# Changing a minibinder against a fibronectin type-III domain

The target was a fibronectin type-III domain-containing protein from Euteleosteomorpha.

Target sequence: IGPGLTNITISIECLILHSTAVPTAPPQSVTIQSSTATQLDVTWSPPPLDSQNGDIQGYKIYFWEFQLQNETERLRTMFLPELGVKIKNLTGYTTYMISVAAFNAAGDGPRSPPTRGRTQQAGKGHA

Starting minibinder: MPLRLEERMTDLLRAAQRGRVSPREARRRFEALAREVRREMPDPDEAEREIAQYAAFLRRILA

This is the structural model for those sequences.
């Protein structure tokens, strides 16, 4: 076995193993807290280890107003080590749907099932 | 950010990871995309936070 051929073969196999598949399961335990009239706090756990298919680089958080996805959907990207985000500049007393996907070097995995959260009422409780 | 700008940012990062663009070219394209993000996002503080996260990741890729 020649050193040059062995090194090339090993390098090709390493490259293939590191970059061949997107994650196959979504982030787990997506949780939303209604913190203010204009903010929702979202947290999640990584996908199961056997579904990550490489090192997770980060997460994409899709959010939109209930029943208005095409008109209002926005995206926030978070990179490791972040497992949460504060989504700001939201409309008060409004129901949002939130879905999270993990990504690795190969690309994006599936989105979590949409989870519902509602912003607080602006000015409610003011004397 | 708008989905289309996020896709362009992600495409740039992947191109840089794969060595398809030089570090100088990757930084140049990143700055152009950041200008577009600033123009299109209504909250400038949110825009700068998102740009900063992409910038930090790009620096790791190019290091």
């Amino acid at each position: 076995i020649g050193p040059g051929l062995t090194n090339i073969t090993i390098s090709i196999e390493c490259l293939i193993l590191h970059s061949t598949a997107v994650p196959t399961a979504p982030p787990q335990s997506v949780t939303i807290q209604s913190s203010t009239a204009t903010q929702l706090d979202v947290t999640w756990s990584p996908p199961p280890l056997d579904s990550q298919n490489g090192d997770i680089q980060g997460y994409k958080i899709y959010f939109w107003e209930f029943q208005l996805q095409n008109e209002t959907e926005r995206l926030r990207t978070m990179f490791l080590p972040e497992l949460g985000v504060k989504i700001k500049n939201l409309t008060g007393y409004t129901t949002y749907m939130i879905s999270v996907a993990a990504f690795n070097a190969a690309g994006d995995g599936p989105r979590s099932p949409p989870t519902r959260g509602r912003t607080q009422q602006a000015g409610k409780g003011h004397a | 950010m708008p989905l289309r700008l996020e896709e362009r940012m992600t495409d740039l990062l992947r191109a840089a990871q794969r060595g398809r663009v030089s570090p100088r070219e990757a930084r140049r394209r990143f700055e152009a995309l950041a200008r577009e993000v600033r123009r299109e996002m209504p909250d400038p503080d949110e825009a700068e936070r998102e740009i900063a996260q992409y910038a930090a990741f790009l620096r790791r890729i190019l290091a």

All structures and binding outcomes here were computed, and none was tested by experiment.

Design 1. The change p.Glu50Trp replaced a glutamate in the binder's third helix that lay against the target's Arg76 and formed a salt bridge with it. Basically, it pushed predicted binding downward, and the starting design remained the incumbent. No reliable bound arrangement emerged. A bulky, neutral ring was probably a poor substitute for an acid beside a positively charged arginine.

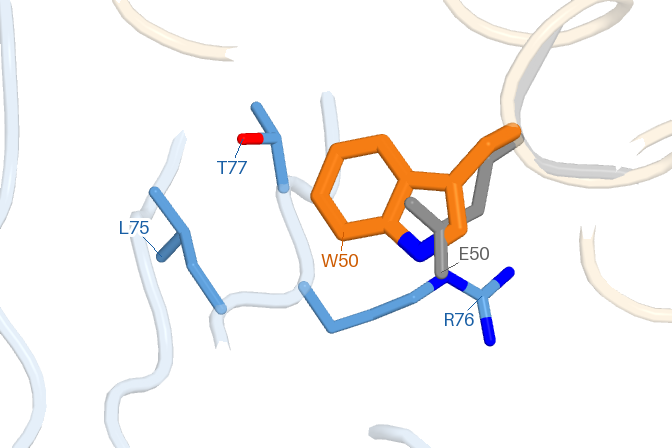
The p.Glu50Trp change overlaid on the earlier pose, with the old side chain in gray, the new one in orange, and target Leu75, Arg76 and Thr77 in blue. Only one of the repeated predictions is pictured each time, with dashes for its possible hydrogen bonds; some don't hold up in repeat predictions, and the text doesn't count them.

Design 2. One turn earlier in that helix, p.Glu46Lys reversed the charge of a residue that hydrogen-bonded to target Asn89. The prediction placed it below the incumbent, with its position on the target uncertain. Lysine cannot accept a hydrogen bond as glutamate can, and it may also have been repelled by the target's nearby Lys88.

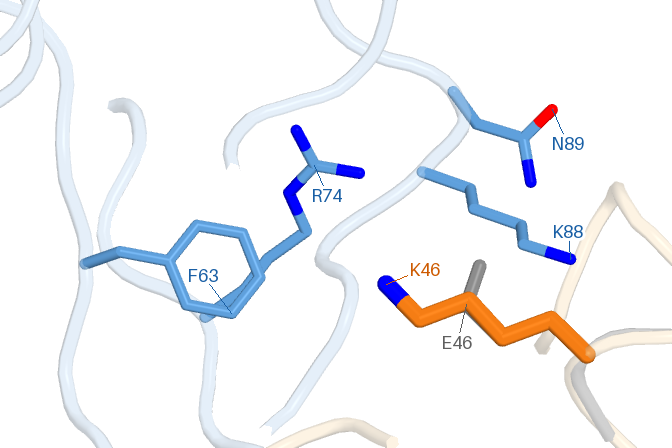
The p.Glu46Lys change overlaid on the earlier pose, with target Lys88 and Asn89.

Design 3. The pair p.Asp43Phe/p.Glu50Lys altered a binder loop residue that hydrogen-bonded to target Asn89, along with the salt-bridge partner of target Arg76. Against the incumbent, this variant lost on predicted affinity, and it gave no dependable complex. A lysine facing an arginine was a plausible cause, but the effects of the two changes could not be separated.

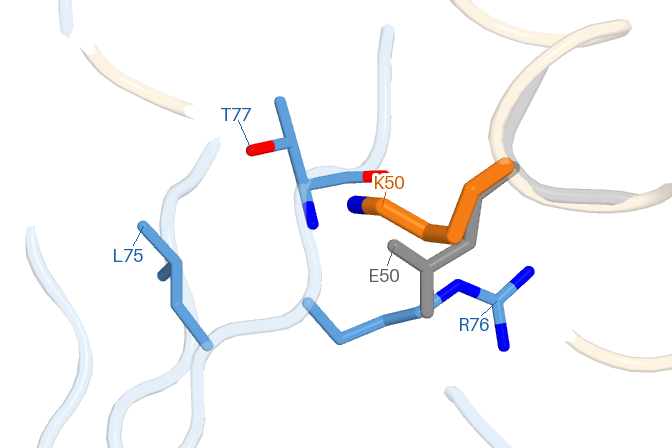
The p.Glu50Lys change overlaid on the earlier pose, with target Leu75, Arg76 and Thr77.

Design 4. In the binder's first helix, p.Glu6Lys replaced a glutamate that touched target Lys60 and Leu75, making a salt bridge to Lys60 and a hydrogen bond to Thr77. Its computed effect on binding was unfavorable. The binder could not be placed with confidence, perhaps because a long, positive side chain now faced the target's own lysine.

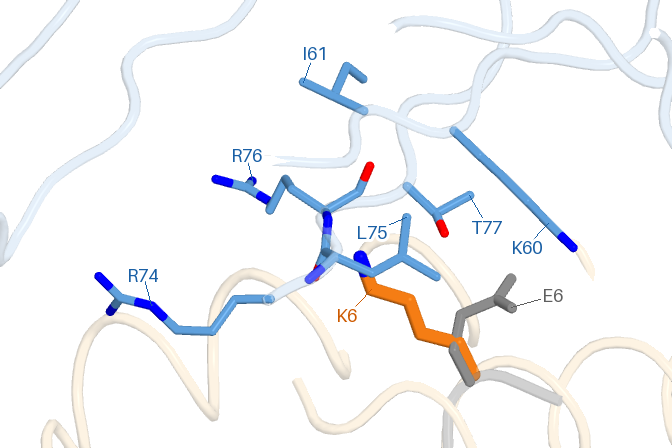
The p.Glu6Lys change overlaid on the earlier pose, with target Lys60, Leu75 and Thr77.

Design 5. With p.Glu6Ser, serine replaced that same glutamate, the partner of target Lys60, Leu75 and Thr77. This pushed predicted binding sharply upward, and the design became the incumbent. Ser6 kept only the contact with Leu75, while the binder's Arg14 no longer sat close to the like-charged target Lys60. A small side chain may have let the helix settle more comfortably, which, together with the eased repulsion, could have outweighed the lost salt bridge.

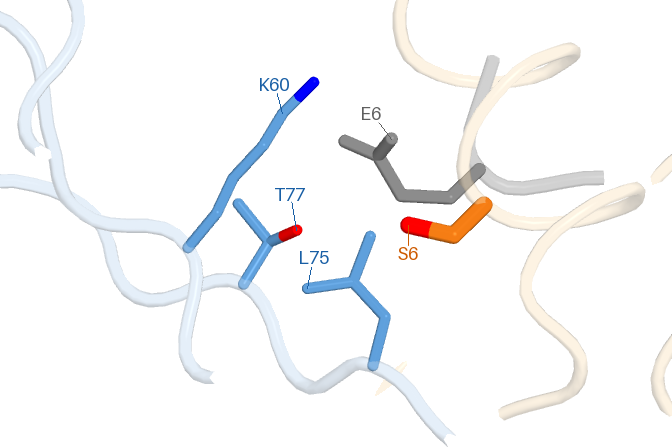
The p.Glu6Ser change beside target Lys60, Leu75 and Thr77.

Design 6. In p.Met1His/p.Leu13Met, the changes fell on the binder's first residue, which shared a backbone hydrogen bond with target Leu75, and a first-helix leucine resting on target Phe79. Modeling placed the pair far below the incumbent and left the complex unresolved. Since histidine could in principle make the same backbone bond, poorer packing on Phe79 was a reasonable suspect, though neither change was tested alone.

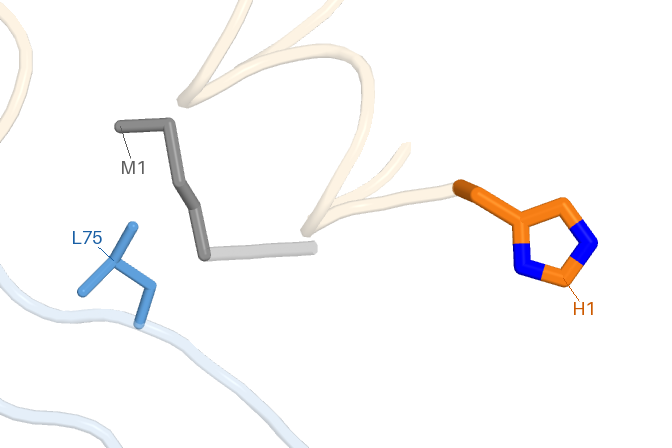
The p.Met1His change overlaid on the earlier pose, with target Leu75.

Design 7. The change p.Ser6Met lengthened the binder side chain that lay against target Leu75. Against the incumbent, it lost heavily on predicted affinity, and no trustworthy contacts emerged. Glutamate, lysine and methionine had all fared worse than serine here despite their different charges, which suggested that the site had little room for a long side chain.

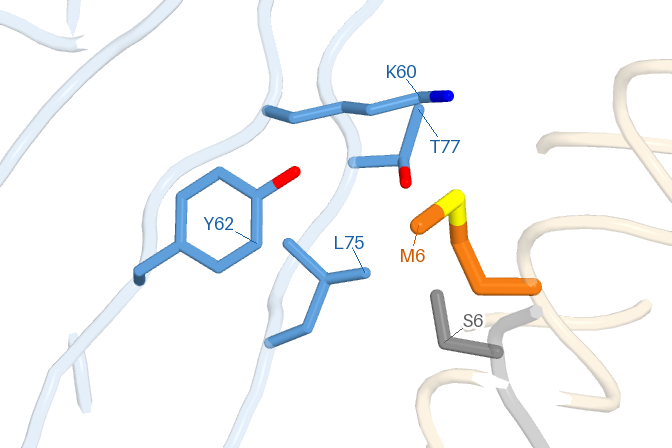
The p.Ser6Met change beside target Lys60, Tyr62, Leu75 and Thr77.

Design 8. The pair p.Arg14Ile/p.Asp43Glu replaced a first-helix arginine that by now had no steady target contact, and the loop aspartate that touched and hydrogen-bonded to target Asn89. The predicted effect was favorable, and both changes joined Ser6 in the new incumbent. Ile14 packed against target Phe79 and Phe103, while Glu43 only grazed Asn89. The binder also shifted: its Ser6 gained a hydrogen bond to the backbone of target Leu75, and its Thr10 left target Lys60 to touch and hydrogen-bond to Thr77. Hydrogen bonds from binder Met1 to target Leu75 and from binder Glu46 to target Asn89 disappeared. Covering two aromatic rings with a hydrophobic side chain could explain the gain, but the credit belonged to the pair.

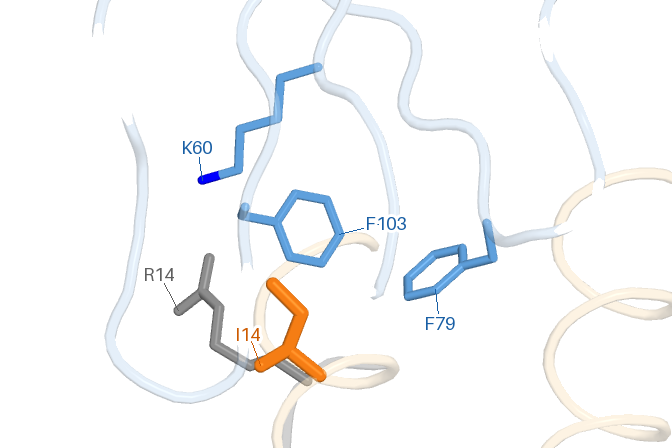
The p.Arg14Ile change, with the old binder overlaid on the new pose, beside target Lys60, Phe79 and Phe103.

Design 9. In the third helix, p.Phe57Tyr added a hydroxyl to a ring that sat against target Met78, Phe79 and Glu82. It drove predicted binding steeply downward. Tyr57 still touched Met78 and Phe79 and gained a hydrogen bond to the Phe79 backbone, but it lost Glu82, and the binder's Ile61 came away from Phe79. The new bond apparently could not repay the cost of fitting a polar group into a largely hydrophobic contact.

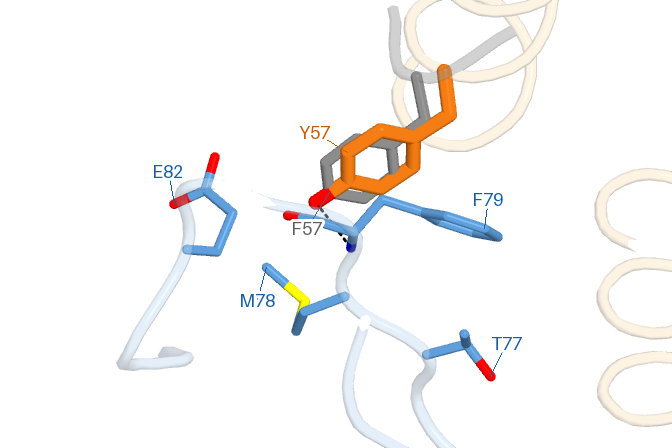
The p.Phe57Tyr change beside target Met78, Phe79 and Glu82.

Design 10. The change p.Glu46Tyr put an aromatic ring where the binder's glutamate leaned on target Asn89. The calculation placed it far below the incumbent, without a convincing bound position. Glu46 had already lost its hydrogen bond, so its advantage over both tyrosine and lysine may have come from its negative charge near target Lys88.

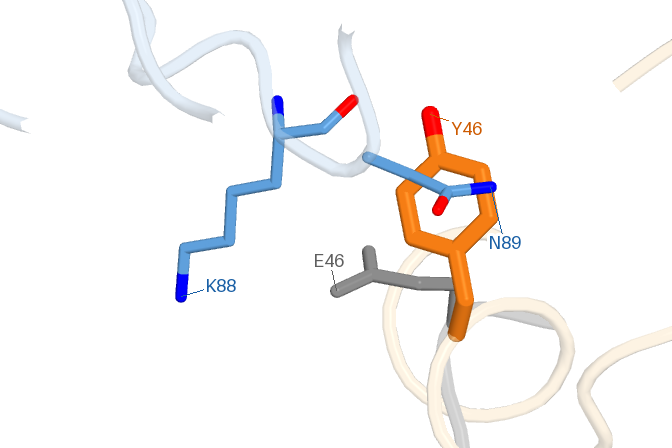
The p.Glu46Tyr change overlaid on the earlier pose, with target Lys88 and Asn89.

Design 11. With p.Phe57Met, a flexible chain replaced the binder ring that contacted target Met78, Phe79 and Glu82. The variant lost to the incumbent by a wide margin on expected affinity. Its contacts could not be assigned reliably, but the result suggested that hydrophobic character alone was insufficient and that the ring's broad, flat shape mattered.

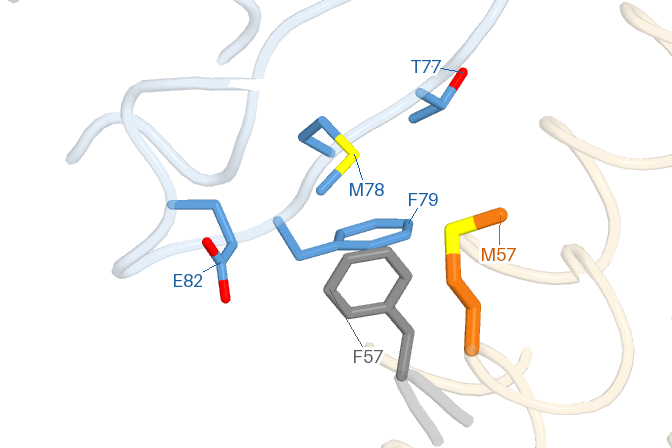
The p.Phe57Met change beside target Met78, Phe79 and Glu82.

Design 12. The change p.Glu7Asp removed one methylene group from a first-helix residue that only brushed target Leu75. Its computed effect on binding was strongly unfavorable, and the complex became uncertain. So faint a contact did not explain the result. Aspartate is a poorer helix former than glutamate, so the cost may have arisen within the binder.

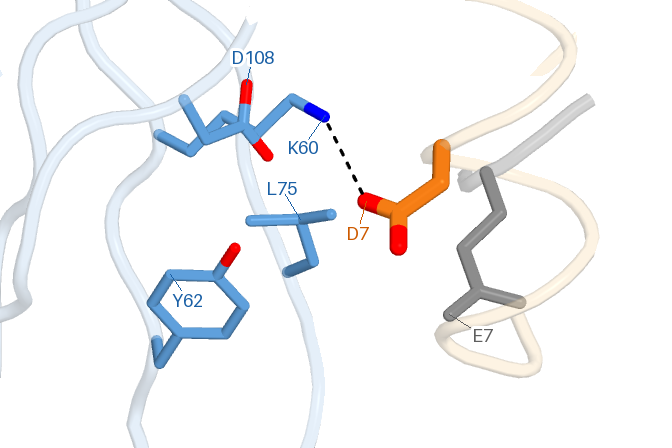
The p.Glu7Asp change beside target Lys60, Tyr62, Leu75 and Asp108.

Design 13. In p.Ile14Leu, the binder residue lying against target Phe79 and Phe103 was exchanged for its isomer. Basically, this sent predicted binding far downward. The binder shifted, and Leu14 left both rings to skim target Gln57, Asn104 and Ala105. Binder Gln17, Arg18 and Glu46 lost their packing against target Phe79, Ala105 and Asn89, respectively. There were gains too: a hydrogen bond from binder Gln17 to target Gln57, a salt bridge from binder Glu50 to target Arg76, and contact between binder Tyr54 and target Phe79. These evidently did not compensate, and isoleucine's branch near the backbone probably suited the aromatic patch better.

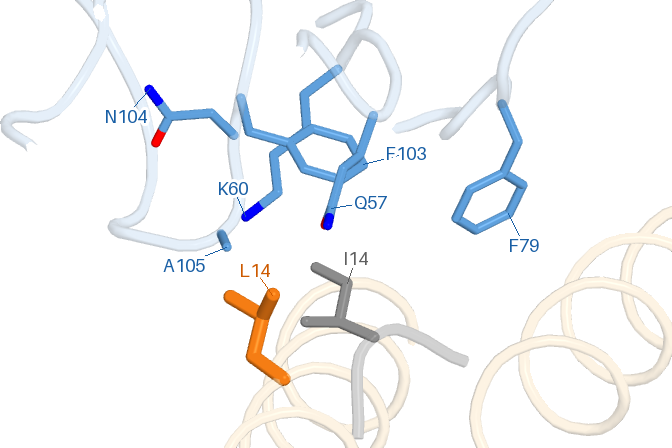
The p.Ile14Leu change beside target Gln57, Phe79, Phe103, Asn104 and Ala105.

Design 14. The pair p.Glu43Lys/p.Glu50Arg reversed two binder charges, one at the fringe of target Asn89 and one against target Arg76. Modeling put it far below the incumbent and found no secure placement. Repulsion from the target's Arg76 and Lys88 would fit the earlier changes in this region, although the share of each substitution remained unknown.

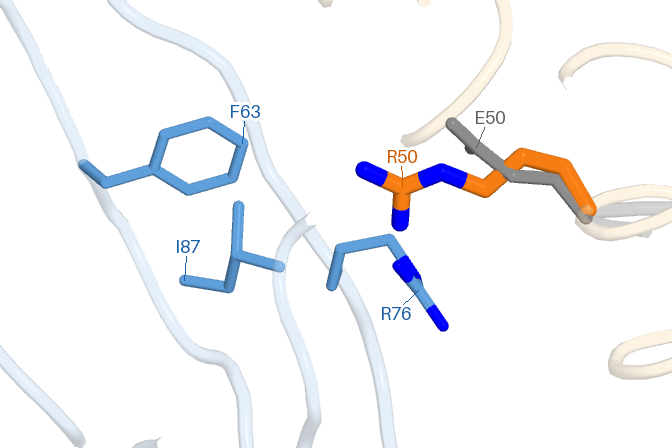
The p.Glu50Arg change overlaid on the earlier pose, with target Phe63, Arg76 and Ile87.

Design 15. The changes p.Leu3Glu/p.Phe57Val replaced a first-helix leucine touching target Arg74 and Leu75, and the ring touching target Met78, Phe79 and Glu82. Against the incumbent, the variant lost badly on predicted affinity, and its binding geometry was unclear. Valine was probably too short to stand in for the ring, and losing leucine's hydrophobic contact may also have contributed.

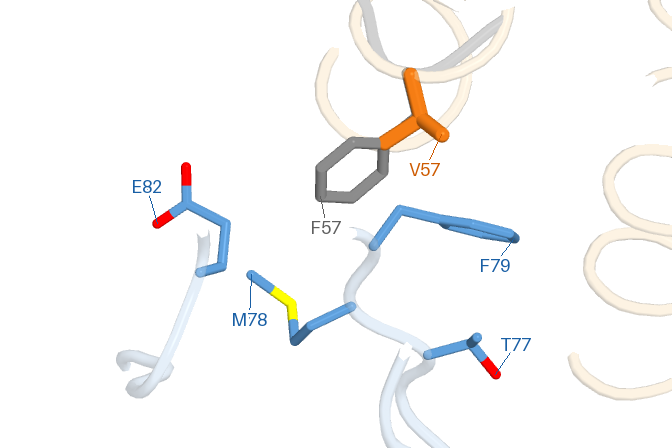
The p.Phe57Val change overlaid on the earlier pose, with target Met78, Phe79 and Glu82.

Design 16. The change p.Leu13Phe introduced a ring where the binder's leucine met target Phe79. The predicted effect was very unfavorable, with no well-defined complex. Aromatic rings often pack well together, but this one may have been too large or rigid for the space around Phe79, which several binder residues shared.

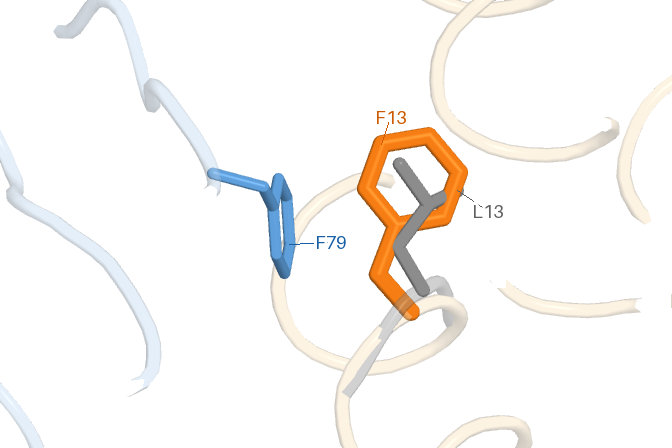
The p.Leu13Phe change overlaid on the earlier pose, with target Phe79.

Design 17. The pair p.Met1Glu/p.Leu13Tyr changed the binder's first residue, now just grazing target Arg74, and the leucine against target Phe79. It pushed predicted binding a long way down and yielded no reliable arrangement. Crowding at position 13 would agree with the phenylalanine result, but an effect from position 1 could not be excluded.

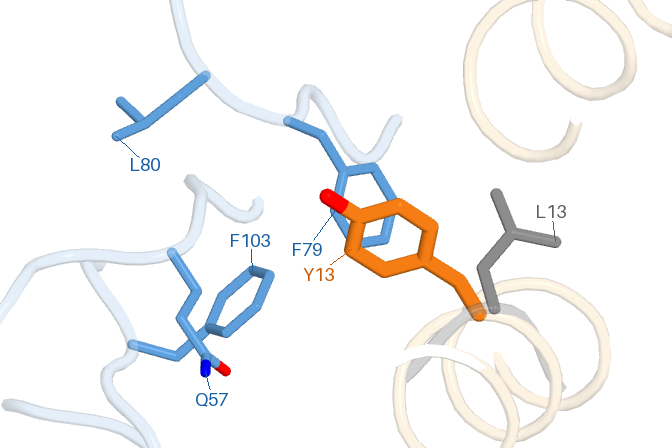
The p.Leu13Tyr change overlaid on the earlier pose, with target Gln57, Phe79, Leu80 and Phe103.

The best overall was design 8, which carried p.Glu6Ser/p.Arg14Ile/p.Asp43Glu. It was predicted to bind far better than the starting minibinder, and its interface was modeled with confidence.

Final minibinder: MPLRLSERMTDLLIAAQRGRVSPREARRRFEALAREVRREMPEPDEAEREIAQYAAFLRRILA

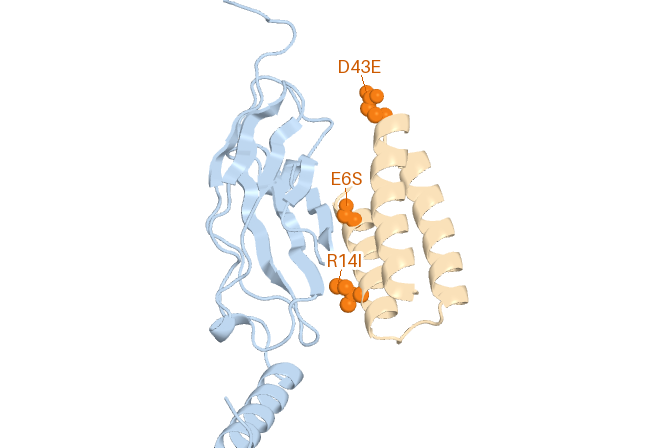
The whole final complex, with the target in pale blue, the binder in pale orange, and the side chains that differ from the start as orange spheres.

Above all, the predictions favored closely fitted hydrophobic packing around target Met78, Phe79 and Phe103. On the binder, that meant leucine at 13, isoleucine at 14 and phenylalanine at 57, with Gln17 and Ile61 also touching Phe79. Shape seemed to matter as much as chemistry, since phenylalanine at 13, leucine at 14, and tyrosine or methionine at 57 each carried a large predicted cost.

Along the target strand from Arg74 to Thr77, the predictions favored a small polar residue at binder position 6, where serine bonded to the Leu75 backbone. Binder Leu3 added packing, and Thr10, Gln53 and Tyr54 supplied hydrogen bonds, though none of these four was changed on its own. Glutamate was preferred at binder positions 46 and 50, beside target Asn89 and Arg76, and over aspartate at 7. The modeled results argued against long side chains at 6, positive or aromatic ones at 46 and 50, and giving up snug packing around target Phe79 for an extra hydrogen bond or salt bridge.